An arginine projects from a helix of the target, a RimI-like ribosomal protein S18 acetylase from Bacillales, and meets a glutamate from each helix of a 77-residue minibinder. All structures and binding effects described here are computed, not measured.

Target sequence: MIRQAKHEDVEQIVKIAKKAIHVMNAEGSDQWNTDYPTRVHFSNDIDHQSLYVKEESGQLMGFIVVDQDIANTYQYVTWSFPDEEAGTFHRLAVDPYIRNKGVAKELIQFAETKCKEEGLKAMKVDTYELNTKTQRLFERLGYNYVGKSKEGSGKPYPFYFYEKLLNVE

Starting binder: SLSPAEIAARKEAIAERLRAMRRPLDDAIEELEEIRKNPETLGLTKEEVTRMIRILEAMNSVVLKAEEAVTGNPFRH

Backbone model:
Amino acid sequence: MIRQAKHEDVEQIVKIAKKAIHVMNAEGSDQWNTDYPTRVHFSNDIDHQSLYVKEESGQLMGFIVVDQDIANTYQYVTWSFPDEEAGTFHRLAVDPYIRNKGVAKELIQFAETKCKEEGLKAMKVDTYELNTKTQRLFERLGYNYVGKSKEGSGKPYPFYFYEKLLNVE
Amino acid sequence: SLSPAEIAARKEAIAERLRAMRRPLDDAIEELEEIRKNPETLGLTKEEVTRMIRILEAMNSVVLKAEEAVTGNPFRH
Repeated sequence: MIRQAKHEDVEQIVKIAKKAIHVMNAEGSDQWNTDYPTRVHFSNDIDHQSLYVKEESGQLMGFIVVDQDIANTYQYVTWSFPDEEAGTFHRLAVDPYIRNKGVAKELIQFAETKCKEEGLKAMKVDTYELNTKTQRLFERLGYNYVGKSKEGSGKPYPFYFYEKLLNVE
Repeated sequence: SLSPAEIAARKEAIAERLRAMRRPLDDAIEELEEIRKNPETLGLTKEEVTRMIRILEAMNSVVLKAEEAVTGNPFRH
């Protein structure tokens, strides 16, 4: 039920993003807003074949972008692995107004499997300080906190950075 | 010479102008998505409306690339 997004999906993806922005902003987080992420961000992700959706019976439940496009803000914390050996995911959201238990976990685990199959050694990710539910989710999924920084972010609170080893032996 | 704070403020002002250019493109695309549901009411085909959307998306994408060049592509999550 997880597949690459198609341009036909963009309208549903944008609707989920608008719902997620509304909930996030109502809870006090300004990580996302009406300028980011937008339709063009998702269309570009689809063109790069990096956007994935979870679909059930024609309904999109959530989405995730998986690539190696690690943000410049990652330079302000110390990592165990170089960026060349790491994957990342971003623009992750689930529809907050439908039953979505476990959807974010499934999408994250899909991203980890994809990066592991590509030979990458680690996953590097971040979330905003005010997104405490996401912080707890990363910790439950075995991500290790490696630091925080607001440098270069343009946001009033720091981002928390996490790293997870993909080739556990 | 400009201080680091003055440089950052000028870059943000440019980025805001670029974001302001993208909003009407997003709005127009949203309207075209509604038109695409029943385009014959305006004498159009679905293919014609789809092409209009793709043109506006390409314009929006070019402006976004300029915005990211100014800001350094800082946001992900």

That arginine is Arg39. Each mutant is built on the incumbent, the best design so far, and its mutations carry forward only if it takes over.

## S61A, R76I and H77E

Binder Ser61 hydrogen-bonds to target Asn44. In the binder's tail, Arg76 pairs with target Asp69, and His77 touches target Gln31, Trp32, Asp126 and Thr127. Mutating all three loosens the predicted grip. No reliable pose emerges, so the blame cannot be divided.

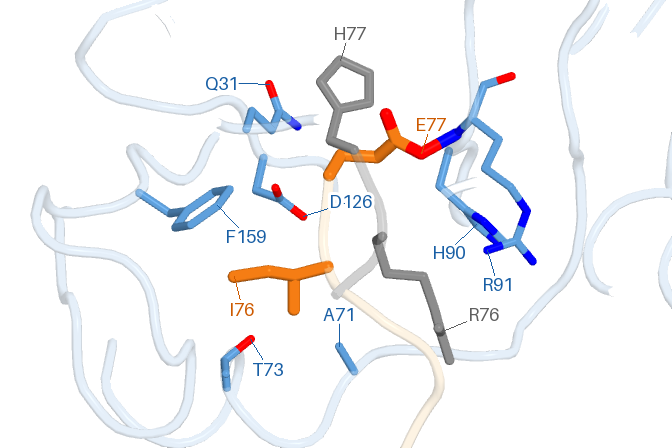
H77E and R76I near target Gln31, His90 and Asp126, with old side chains gray, new ones orange and target residues blue. In every panel, a dashed line is a polar contact in that particular model; a bond that most other predictions lack is treated as absent in the text.

## F75L

Binder Phe75 rests against target Tyr36, Ser153 and Lys155. The leucine mutant is predicted to engage about as tightly as the incumbent, which stays. Leucine keeps only the Tyr36 contact, suggesting that the ring's wider reach adds little.

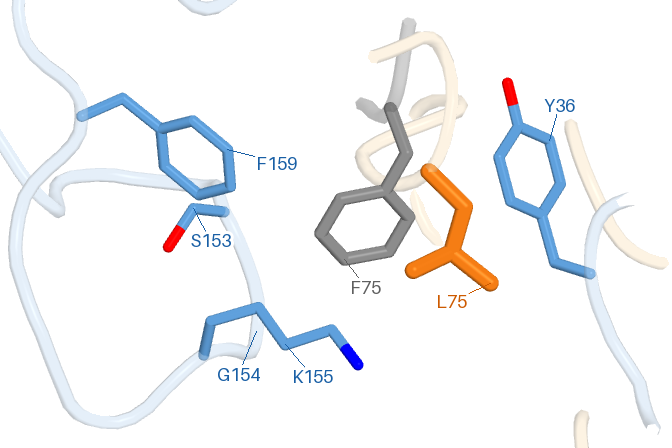
F75L beside target Tyr36, Ser153 and Lys155.

## N38K, P74K and F75I

Binder Asn38 has no lasting partner, Pro74 grazes target Gly152 and Ser153, and Phe75 lies against target Tyr36, Ser153 and Lys155. The computed result is rough parity, so the incumbent stays. Binder Lys38 remains free, Lys74 forms a salt bridge with target Asp69, and Ile75 meets target Tyr36 through packing and a backbone hydrogen bond. These additions may simply offset the lost contacts.

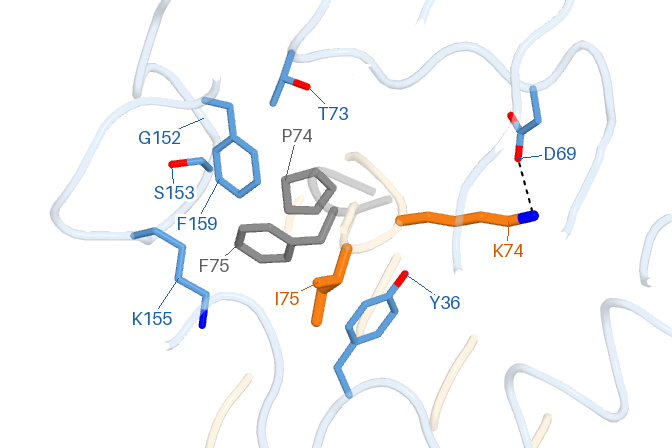
F75I and P74K near target Tyr36, Asp69 and Ser153.

## R23K and E33L

Binder Arg23 pairs with target Asp35, while binder Glu33 pairs with target Arg39 but sits near the like charge of target Glu11. Following these mutations, modelled binding is reduced and the pose becomes uncertain. Leucine cannot balance an arginine's charge, though the shorter lysine may also contribute.

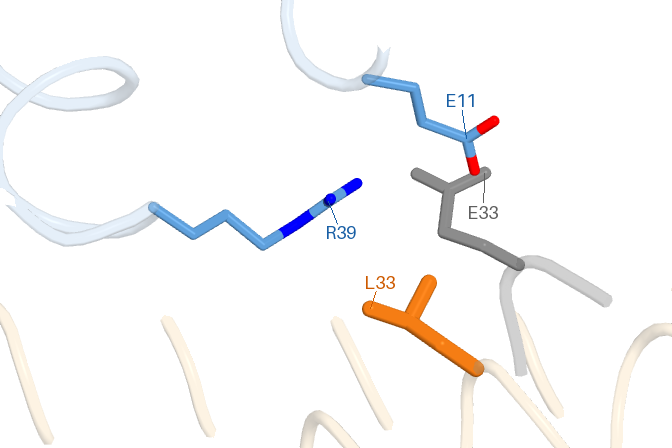
E33L beside target Glu11 and Arg39.

## N60I, F75T and H77R

Binder Asn60 leans on target Val40, while binder Phe75 and His77 reach target Tyr36 and Trp32, among others. This mutant loses predicted affinity. With no dependable placement, the model cannot show whether the helix or the tail is responsible.

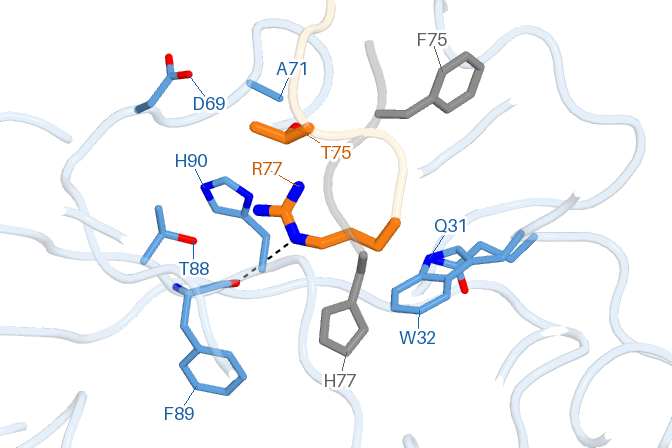
H77R and F75T with target Gln31, Trp32, Asp69 and His90.

## L64N

Leu64, on the binder's second helix, nestles against target Val40 and His41. Changing it to asparagine loosens the modelled grip and leaves the pose unresolved. The two side chains are similar in size, so the likely problem is a polar amide on a patch suited to hydrocarbon.

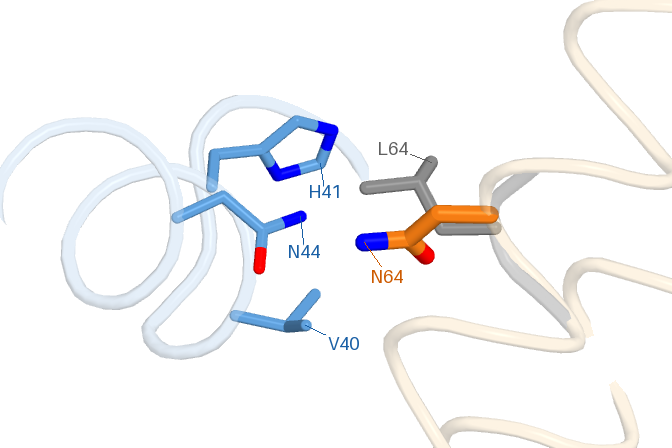
L64N, laid onto the earlier design's pose, beside target Val40, His41 and Asn44.

## R76M

Binder Arg76 forms a salt bridge with target Asp69 but lies near positively charged target Arg91. The methionine mutant is expected to bind about as tightly as the incumbent and is set aside. Met76 contacts target Tyr36 and makes a backbone hydrogen bond there. Together with reduced repulsion, this may repay the lost bridge.

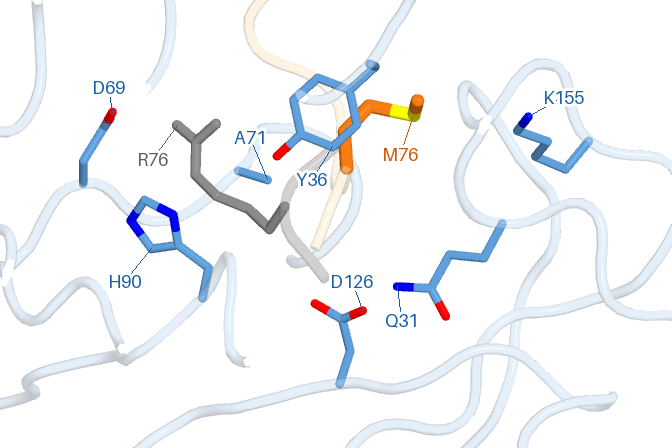
R76M among target Tyr36, Asp69 and His90.

## E30K and E57V

Binder Glu30 pairs with target Lys18, and binder Glu57 pairs with target Arg39 while hydrogen-bonding to target Ser43. The computed result is a loss relative to the incumbent, with no trustworthy pose. Removing both acids probably spoils the charge match, and the new lysine may add repulsion.

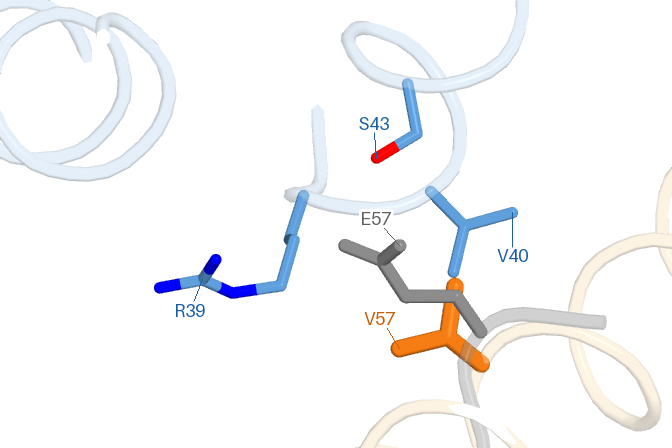
E57V beside target Arg39, Val40 and Ser43.

## F75V and H77Y

Binder Phe75 covers target Tyr36, Ser153 and Lys155, while binder His77 touches target Asp126 and Thr127 and makes backbone hydrogen bonds to target Gln31 and Trp32. After both mutations, predicted binding is enhanced, and this mutant becomes the incumbent.

Tyr77 keeps those bonds, adds one to the backbone of target Ser153, and settles against target Gln31, Tyr36, Lys155 and Phe159. Val75 touches target Tyr36 and makes backbone hydrogen bonds to it and Arg91. The smaller valine may make room for the tyrosine, but neither mutation is tested alone.

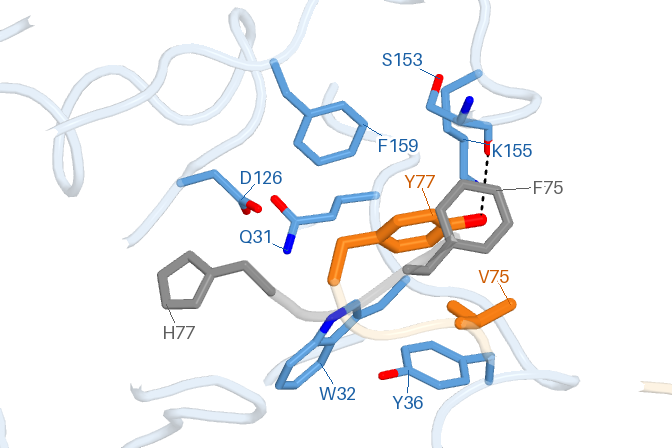
H77Y and F75V among target Gln31, Tyr36, Lys155 and Phe159.

## N60Q

Binder Asn60 sits against target Val40, and glutamine lengthens it by one methylene group. The mutant loses affinity in the prediction and cannot be placed reliably. The spot may be too snug for a longer amide, though no contacts confirm this.

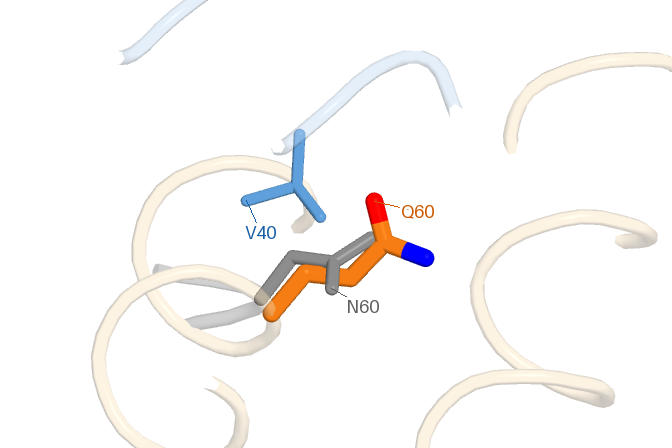
N60Q beside target Val40.

## V75L

Binder Val75 rests on target Tyr36, with backbone hydrogen bonds to it and target Arg91. Leucine tightens the predicted grip greatly and is carried forward.

Its partners are unchanged, but binder Tyr77 gains a backbone hydrogen bond to target Tyr36, and binder Asn73 releases target Asn72. These shifts hardly explain so large a gain. Leucine may seat the tail better alongside Tyr77, since with His77 it merely matches phenylalanine.

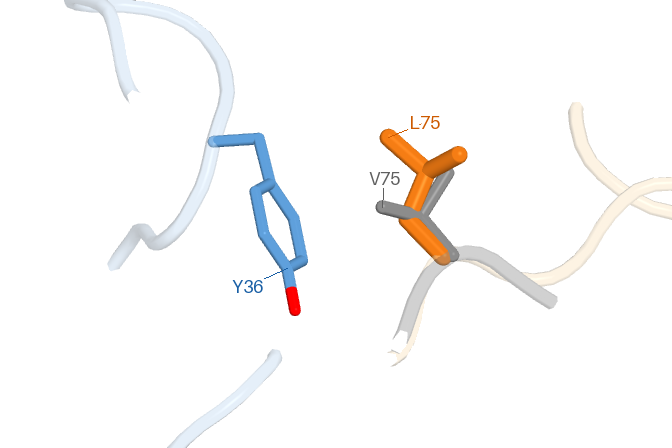
V75L beside target Tyr36.

## I29L, E33D and P74K

Binder Ile29 touches target Arg39, binder Glu33 pairs with that arginine while pressing on target Glu11, and binder Pro74 has no stable partner. The mutant is modelled to engage more tightly than the incumbent and replaces it.

Leu29 and Asp33 keep those contacts, and Lys74 pairs with target Asp69. Elsewhere, binder Lys37 pairs with target Glu11, and binder Arg22 and Arg54 settle on target Val40 and His7, respectively. The helices may sit better, but this comparison credits no single mutation.

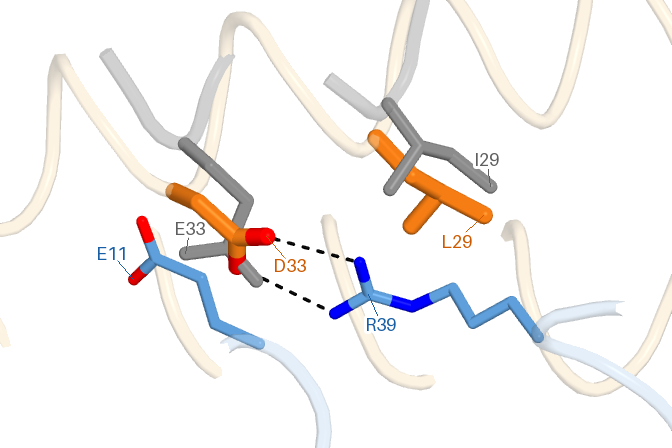
E33D and I29L beside target Glu11 and Arg39.

## D33E

Binder Asp33 touches target Glu11 and pairs with target Arg39. Restoring glutamate gives a computed loss relative to the incumbent. The salt bridge survives, but among other shifts, binder Arg22 leaves target Val40 and binder Arg54 loses its hydrogen bond to target His7. This reversion isolates a benefit of the shorter acid, which probably lets other residues fit more closely.

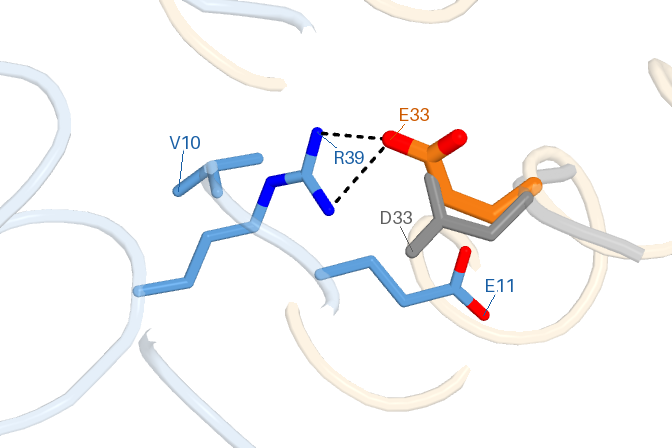
D33E with target Val10, Glu11 and Arg39.

## E57G

Binder Glu57 pairs with target Arg39 and lies against target Ser43. With glycine, predicted binding is reduced. Both contacts vanish, and binder Arg22 and Arg54 slip from target Val40 and His7. The missing charge is a likely cause, and glycine may also destabilize the helix.

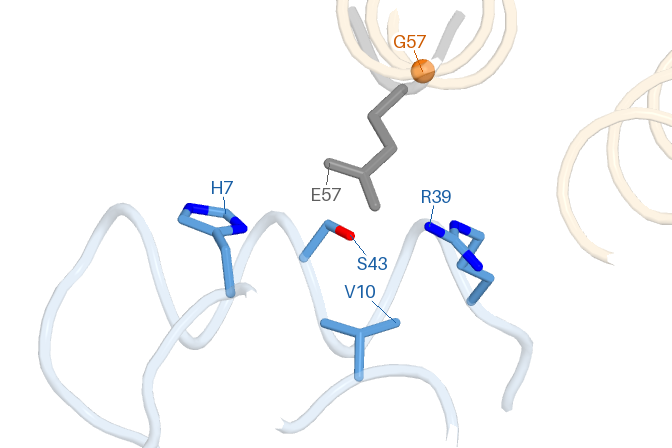
E57G near target His7, Arg39 and Ser43.

## L29R and R76L

Binder Leu29 rests on target Arg39. Binder Arg76 now pairs with target Asp67 and Asp69, touches Ala71 and hydrogen-bonds to His90. The double mutant suffers a large loss of predicted affinity.

Arg29 brings positive charge beside target Arg39, Leu76 retains packing but no polar bonds, and binder Glu30 parts from target Lys18. Either mutation could be costly, as the tolerance of R76M belongs to an earlier tail with a sparser network.

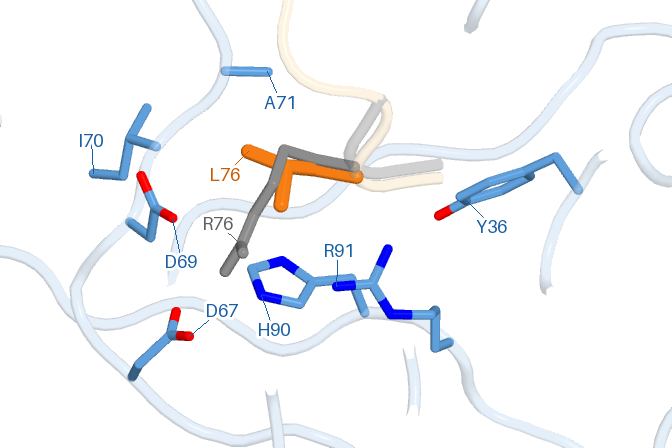
R76L among target Asp67, Asp69, Ala71 and His90.

## R22M

Binder Arg22 hydrogen-bonds to target Thr38 and lies along target Val40. Methionine loosens the expected grip. It only brushes Val40 and cannot donate a side-chain hydrogen bond, suggesting that arginine's reach and polar tip are both useful.

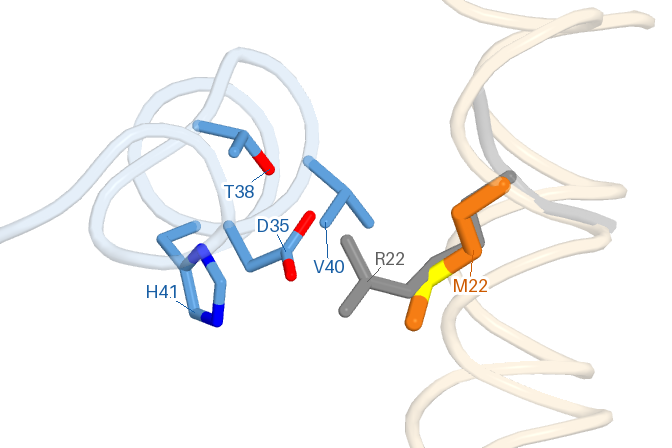
R22M beside target Thr38 and Val40.

## R23L and R54N

Binder Arg23 pairs with target Asp35, while binder Arg54 pairs with target Asp47 and hydrogen-bonds to target His7. The mutant is predicted to engage less tightly than the incumbent. Neither replacement holds a contact, probably because both are too short and lack the charge these acids attract.

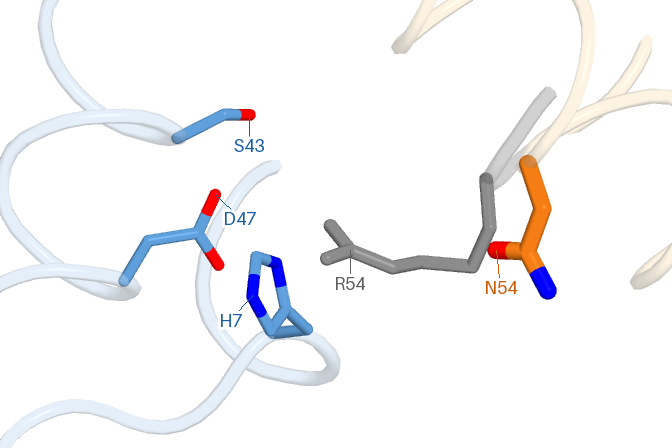
R54N near target His7, Ser43 and Asp47.

## What the target wants

The best design carries I29L, E33D, P74K, F75L and H77Y, and is predicted to bind far better than the start.

Final binder: SLSPAEIAARKEAIAERLRAMRRPLDDALEELDEIRKNPETLGLTKEEVTRMIRILEAMNSVVLKAEEAVTGNKLRY

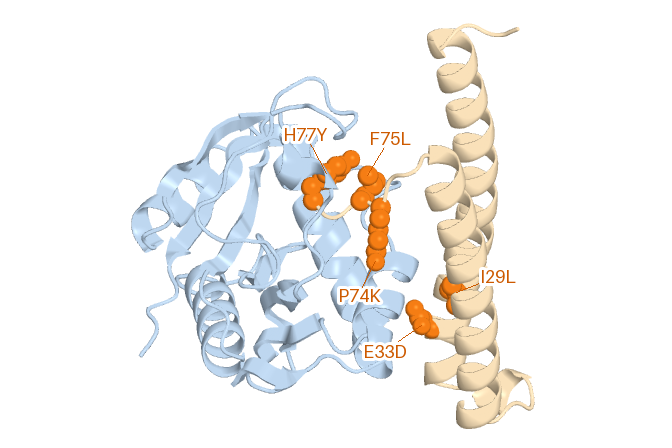
The final complex, with the target pale blue, the binder pale orange and side chains that differ from the start as orange spheres.

Around target Arg39, the predictions favor a short acid at binder position 33, glutamate at 57 and an aliphatic residue at 29. Near target Val40, they favor binder Arg22, a compact Asn60 and a hydrophobic Leu64. Binder Arg23, Glu30 and Arg54 supply matching charges, though their support comes only from combined mutations.

In the binder's tail, the favored arrangement is Leu75 with Tyr77 against target Tyr36, and Lys74 and Arg76 facing the acidic patch around target Asp69. The predictions argue against stripping salt bridges from the helices, lengthening binder residues 33 or 60, making 64 polar and, less certainly, adding positive charge beside target Arg39.